# Designing a minibinder against a Bacillales YopX domain protein

The target was a YopX protein domain-containing protein from Bacillales.

Target sequence: MLQQIRIGKWLLEIDPIKTREFYRKDMDVCNCLYCLNYVESTKFLKTPISDIFNELGILPEKPAHLSDFPSEEVGTRIYMGDYHFVGRVIEGELCTVSNFNEMNTIQVENFTLGFTEELVFVPEEFPSPVLQLSFESSMPWVLKENQED

Starting binder: MLTLSEWLKENGYSGLEGKELIDALADVFKKRSLPLAKELKKQGYSKDEIMETLREMREVFNDVVIERGLDVSDLEKATTKVLRRIEKILSQ

Predicted complex (target, then binder):
């Protein structure tokens, strides 16, 4: 059942129950060192960003796609990725793969996030309507293994 | 410079088809593009020259998917996001 929610610049119509039901299924998640760090670091997300994931019905440890880059800040790793959820945008400027900037994103804690209909790596049989949360984040390195550079 | 086939083999990929091939190509592009950009910068190439080389690399990757009759959309979007990040890094 769809409900309206405001997140920053956007008014969305979402179904967090249907979204969470999908995330509870087995999903392929990358288990390389950098992806494992991302997953482990999501256990320490602070309230503003963790509330957004929870309200959307997303499990933050299950991104649909994840890329990582070295960070200039010691003890962190830069991540870029996407999550899908059941919803659509009512108001607010969407980002795109090519345009991810201050006009179409917000900063919440260590995340820069936006919403887009330019879907990528949508899980098979994901329920409609599909909206994508795209993000860039500086995450702490929390694993015992050292980062490789 | 290694070929795409050599890069796939160096990352442990062989005989992949369909979605697994697309996932592997996205992974290889992510892992190889920044080191390549840094090496070209060390050799004295400009930001514009480096980004053009990386865009050419993306097209080679896209061609593999197209030649296999697969949808290139996910790979093109994933690699474009990587290029967006690398361009920011080179502008610092």
């Amino acid at each position: 059942m769809l409900q309206q929610i405001r997140i920053g610049k956007w008014l969305l119509e979402i179904d967090p129950i249907k979204t969470r039901e999908f995330y509870r299924k087995d999903m392929d998640v990358c288990n390389c060192l950098y992806c494992l760090n991302y997953v482990e670091s999501t256990k320490f997300l602070k309230t503003p960003i963790s509330d957004i994931f929870n309200e959307l019905g997303i499990l933050p440890e299950k991104p649909a796609h994840l890329s990582d880059f070295p960070s200039e800040e010691v003890g962190t790793r830069i991540y870029m990725g996407d999550y899908h959820f059941v919803g659509r945008v009512i108001e607010g400027e969407l980002c795109t793969v090519s345009n991810f900037n201050e006009m179409n994103t917000i900063q919440v804690e260590n995340f820069t996030l936006g919403f887009t209909e330019e879907l990528v790596f949508v899980p098979e049989e994901f329920p409609s309507p599909v909206l994508q949360l795209s993000f860039e984040s500086s995450m702490p390195w929390v694993l015992k293994e050292n980062q490789e550079d | 410079m290694l070929t795409l086939s050599e890069w796939l083999k160096e990352n442990g990929y062989s005989g992949l088809e369909g979605k697994e091939l697309i996932d592997a190509l996205a992974d290889v592009f992510k892992k190889r593009s920044l080191p390549l950009a840094k090496e070209l910068k060390k050799q004295g190439y400009s930001k514009d020259e480096i980004m053009e080389t990386l865009r050419e690399m993306r097209e080679v990757f896209n061609d593999v998917v197209i030649e296999r009759g697969l949808d290139v959309s996910d790979l093109e979007k994933a690699t474009t996001k990587v290029l967006r990040r690398i361009e920011k890094i080179l502008s610092q």

All structures and binding changes here are a computational model's predictions, and none was observed experimentally.

## Helix 4 and the target's strands

The first design carried the binder swaps K30→P + D74→N + K81→E + R84→A, and computed binding went down sharply. Three salt bridges to the target disappeared: K30 to D68, K81 to D82 and R84 to E136. Binder E81 now put a negative charge beside target D82, and a proline within helix 2 may have strained the fold. The starting binder remained the baseline.

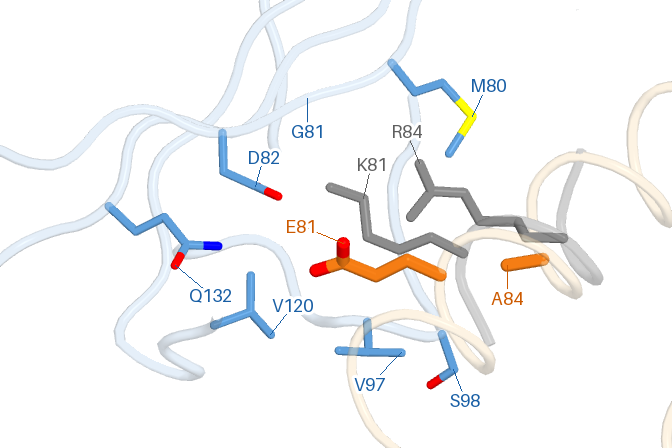
K81→E and R84→A near target M80, D82 and V97, with old side chains in gray, new ones in orange and target residues in blue. Each close-up shows one of several predicted models, with close polar atoms joined by dashes; the text goes by what most predictions agree on, which may be fewer bonds.

With R85→S + K88→I, predicted affinity decreased steeply. Binder R85 had lain against a hydrophobic patch formed by target F69, I78 and M80, while K88 only grazed target E136. Serine is probably too short to cover that patch, though the model could not place this binder reliably.

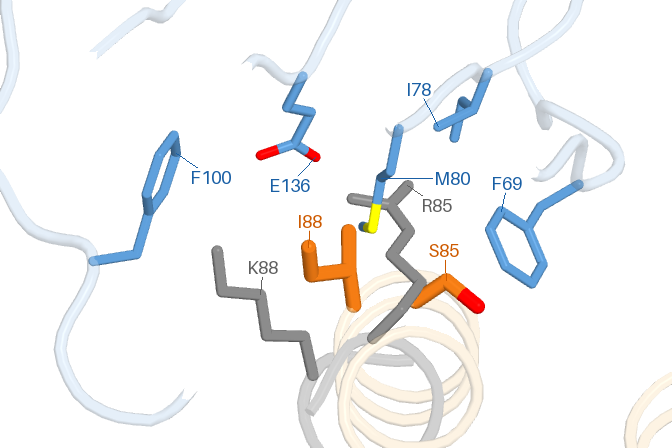
R85→S and K88→I beside target F69, I78, M80 and E136.

R85→Y + I89→E was expected to help. The tyrosine gave up target I78 and M80 but kept F69, reached P70 and hydrogen-bonded to its backbone. An aromatic ring with a polar tip plausibly suits this junction of strand and loop. Binder E89 sat near the like-charged target E72, so tyrosine seemed the likelier contributor, although it was not tested alone. This design became the baseline.

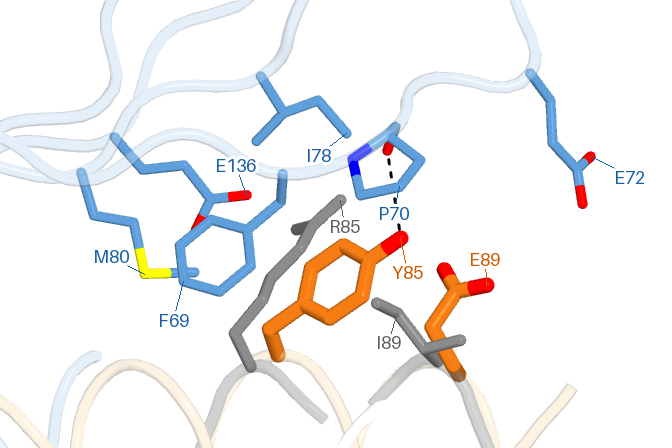
R85→Y and I89→E among target F69, P70, E72, I78 and M80.

Computed binding fell a long way with G12→N + M51→L + T80→E + R84→E. Binder positions 12 and 51 had no lasting target contact, and E80 still touched target V97 as threonine had. The clearest change was at binder 84, where arginine had hydrogen-bonded to the backbone of target V97 and rested against F100. Glutamate lost both contacts and faced target E136, probably with some repulsion.

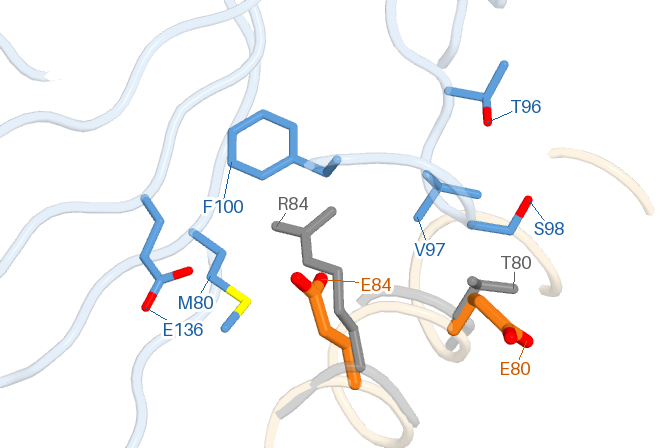
R84→E and T80→E near target V97, F100 and E136.

K19→D + A78→Y + K81→E + Y85→R lowered predicted affinity. Binder E81 hydrogen-bonded to target H65 and S67, but replaced the salt bridge to D82 with a like-charge pairing. Arginine at 85 lost the bond to target P70, and binder positions 19, 22 and 74 all let go of target F121. The new Y78 reached target H65 as well as F121, but any benefit was apparently outweighed.

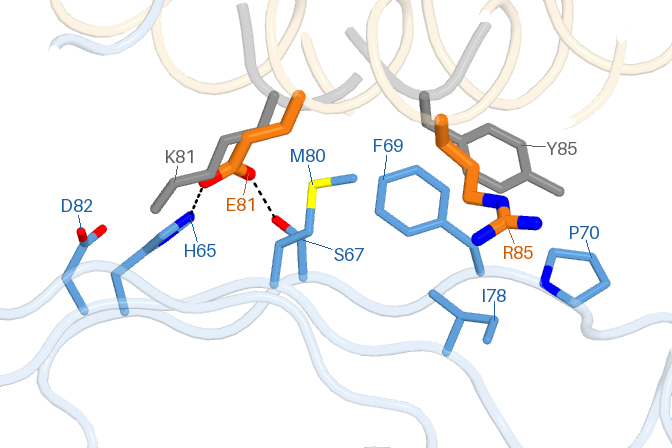
K81→E and Y85→R with target H65, S67, F69, P70 and D82.

## The target's strand and loop from S67 to E72

K30→R + D74→N + Y85→R + K88→E was expected to hurt badly. Binder R30 kept the salt bridge to target D68 but lost lysine's hydrogen bonds to S67 and the D68 backbone. N74 held on to target V120 and F121. Binder R85 traded target P70 for I78, M80 and a salt bridge to E136, while E88 turned its own bridge with E136 into a likely repulsion.

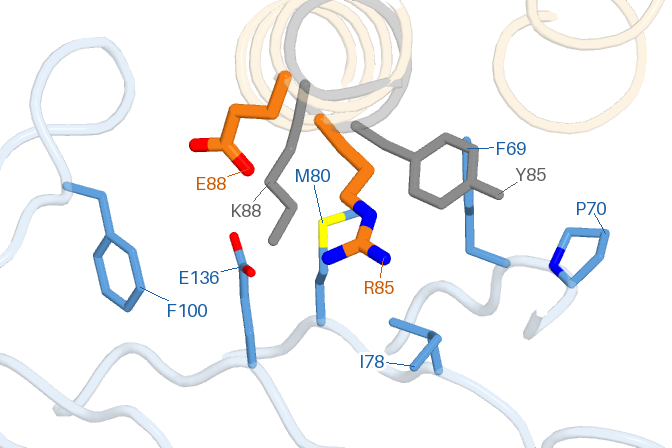
Y85→R and K88→E beside target F69, P70, M80 and E136.

For T3→S + K30→H + T80→E + Y85→K, predicted affinity dropped far below the baseline. No dependable complex emerged, so only the old contacts offered clues. Binder T3 lay outside the interface and T80 touched target V97. The swaps at 30 and 85 removed the side chains that bound target D68 and P70, possibly weakening two neighbouring anchors at once.

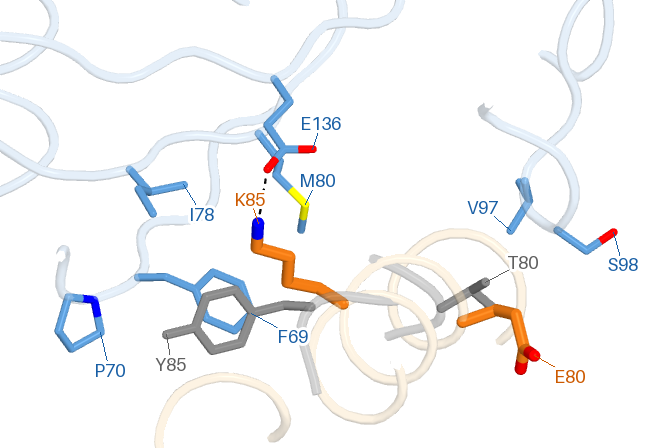
Y85→K and T80→E near target F69, P70 and V97.

## The target's V97 and F121 loops

K19→Y + K77→R + T80→V + V82→M brought a large fall in computed binding. Binder K77 had stretched along target V97, E118 and V120 and hydrogen-bonded to the L119 backbone. K19, T80 and V82 had touched target F121, V97 and F69, respectively. Bulkier side chains may have crowded the interface, but the binder's placement was too uncertain to tell.

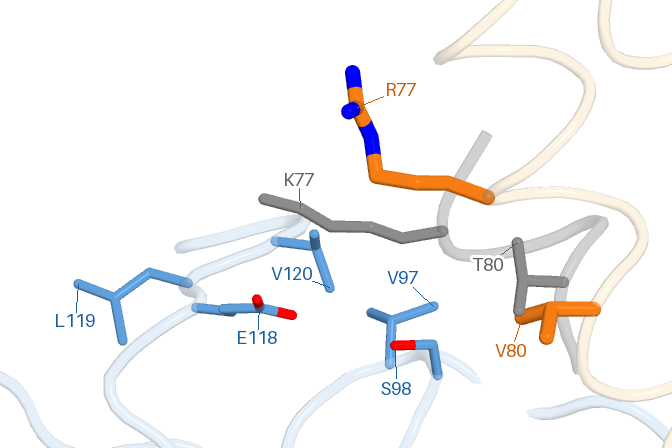
K77→R and T80→V alongside target V97, E118, L119 and V120.

Predicted affinity also decreased greatly with D74→Y + K81→V + R84→M + Y85→I, again without a trustworthy binding position. These swaps removed binder K81's salt bridge to target D82 and the side chains at 84 and 85 that bonded to the target's backbone. The result suggested that hydrophobic bulk could not replace these polar groups.

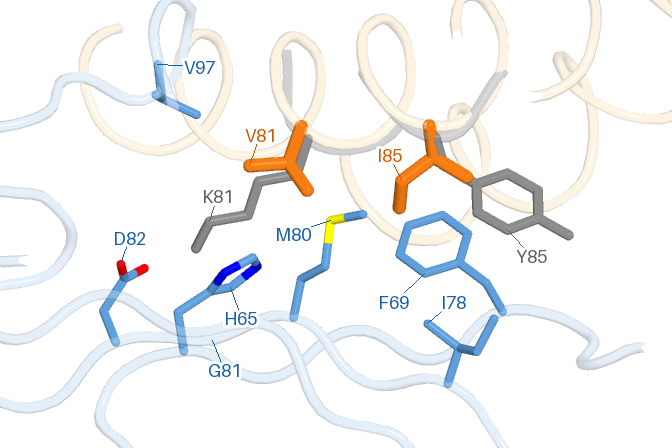
K81→V and Y85→I, laid onto the earlier design's pose, with target H65, F69, M80 and D82.

D74→Q + E89→H left computed binding essentially unchanged. Binder Q74 kept target V120 and F121 and added a hydrogen bond to the F121 backbone. H89 removed the like-charge pairing with target E72 and only brushed the surface. Neither position appeared to need an acid, and the baseline stood.

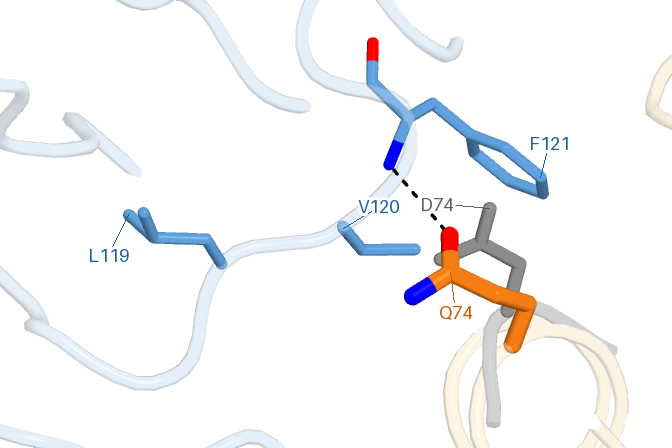
D74→Q next to target L119, V120 and F121.

K30→Y + Y85→H was expected to hurt. Binder Y30 lay against target F69 and P70 but gave up the salt bridge to D68. H85 still touched target F69 but no longer bonded to P70, perhaps because histidine is shorter than tyrosine. New hydrogen bonds from binder K19 and D23 to target A64 and H65 apparently did not compensate.

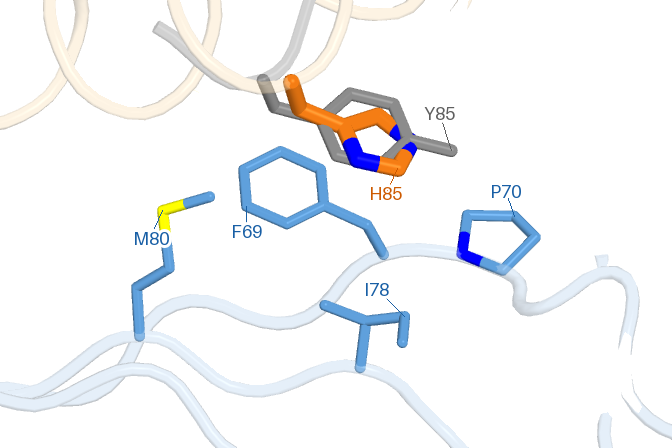
Y85→H near target F69, P70, I78 and M80.

With D74→E + K77→L, predicted affinity stayed about level. Binder E74 preserved aspartate's contacts. L77 lost the bond to target L119 but nestled among H65, V97, V120 and F121, while binder K19 and I22 left F121. Hydrophobic contact may have offset these losses, and the swaps were not kept.

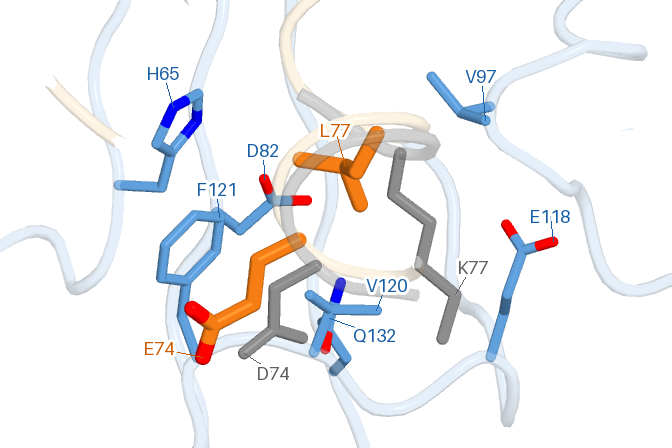
K77→L and D74→E among target H65, V97, V120 and F121.

Computed binding went down heavily with D74→S + Y85→L. The small serine kept target F121 but lost V120. Leucine covered target F69, I78 and M80, as the original arginine had, but could not hydrogen-bond to P70. Covering that patch thus seemed insufficient, though the two swaps could not be separated.

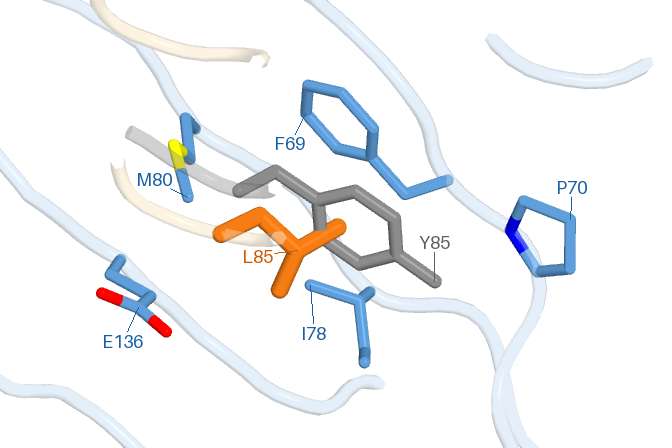
Y85→L against target F69, P70, I78 and M80.

K19→R + L34→K + D74→S + R84→E was expected to hurt severely. Binder K19 had touched target F121, and L34 had only skimmed P70. The model found no convincing arrangement, but two swaps had appeared in earlier designs: S74 had lost target V120, and E84 had faced target E136. Both may have contributed again.

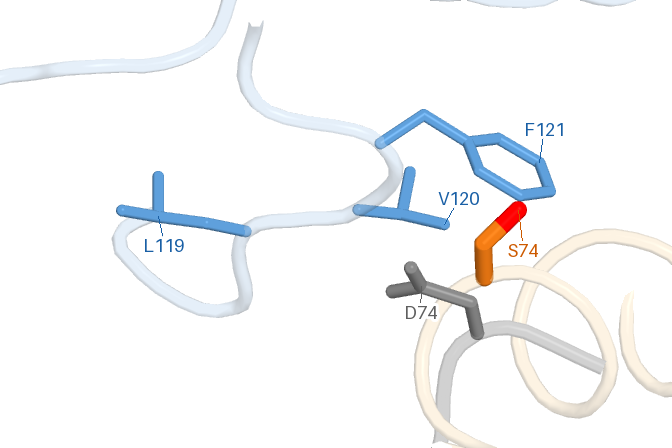
D74→S, laid onto the earlier design's pose, beside target V120 and F121.

## Around target H65 and F69

D23→W + R84→Q + Y85→N + E89→R sent predicted affinity far down, and the complex could not be modelled with confidence. Binder D23 had made only faint contact with target H65 and F121, and E89 had sat near E72. Glutamine and asparagine can form hydrogen bonds, but probably lacked the reach and surface that binder R84 and Y85 had offered target F100 and F69.

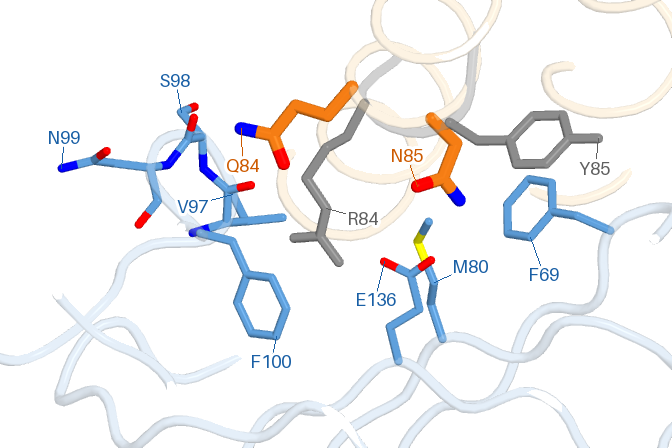
Y85→N and R84→Q, laid onto the earlier design's pose, with target F69, V97, F100 and E136.

With D23→E + N62→F + R68→Q + A78→I, predicted affinity increased. The longer binder E23 hydrogen-bonded to target H65, which lost its bond to binder K81, and also lay against target F121. Binder I78 touched target H65, V120 and F121, where alanine had reached only F121. Binder positions 62 and 68, in helix 3, made no lasting target contact. Closer filling around target H65 and F121 was a plausible cause, though no swap was isolated. This design became the baseline.

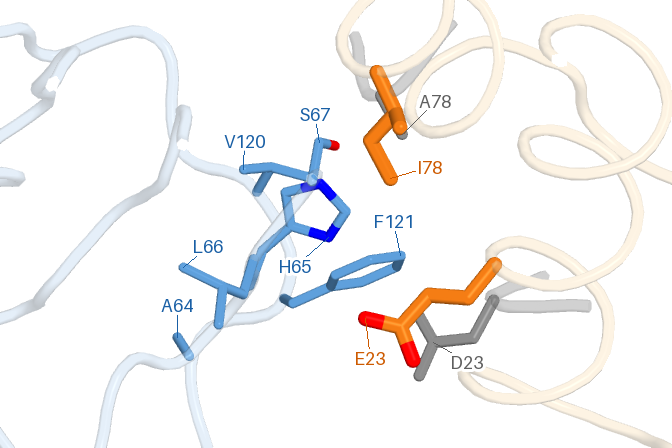
A78→I and D23→E near target H65, V120 and F121.

## What the predictions favor

The best design carried D23→E + N62→F + R68→Q + A78→I + R85→Y + I89→E, and its computed binding was far above that of the starting binder.

Final binder: MLTLSEWLKENGYSGLEGKELIEALADVFKKRSLPLAKELKKQGYSKDEIMETLREMREVFFDVVIEQGLDVSDLEKITTKVLRYIEKELSQ

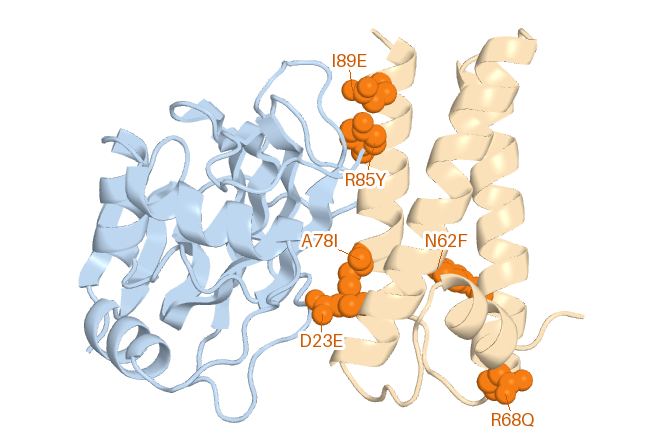
The whole final complex, with the target in pale blue, the binder in pale orange and side chains that differ from the start as orange spheres.

The predictions favored long, positively charged binder side chains facing the target's acids: K30 at D68, K81 at D82, and R84 and K88 at E136. At binder 85 they favored tyrosine, which both touched target F69 and bonded to the P70 backbone. Around target H65, V120 and F121, they favored a medium-sized hydrophobic residue such as isoleucine at binder 78, with glutamate at 23.

Some positions appeared flexible: binder 74 accepted glutamine or glutamate, 77 leucine, and 89 histidine. The changes to avoid were acids at binder 81, 84 or 88, serine at 74, and replacing K30 or Y85. Every design combined several swaps, so these preferences remain inferences from predicted patterns.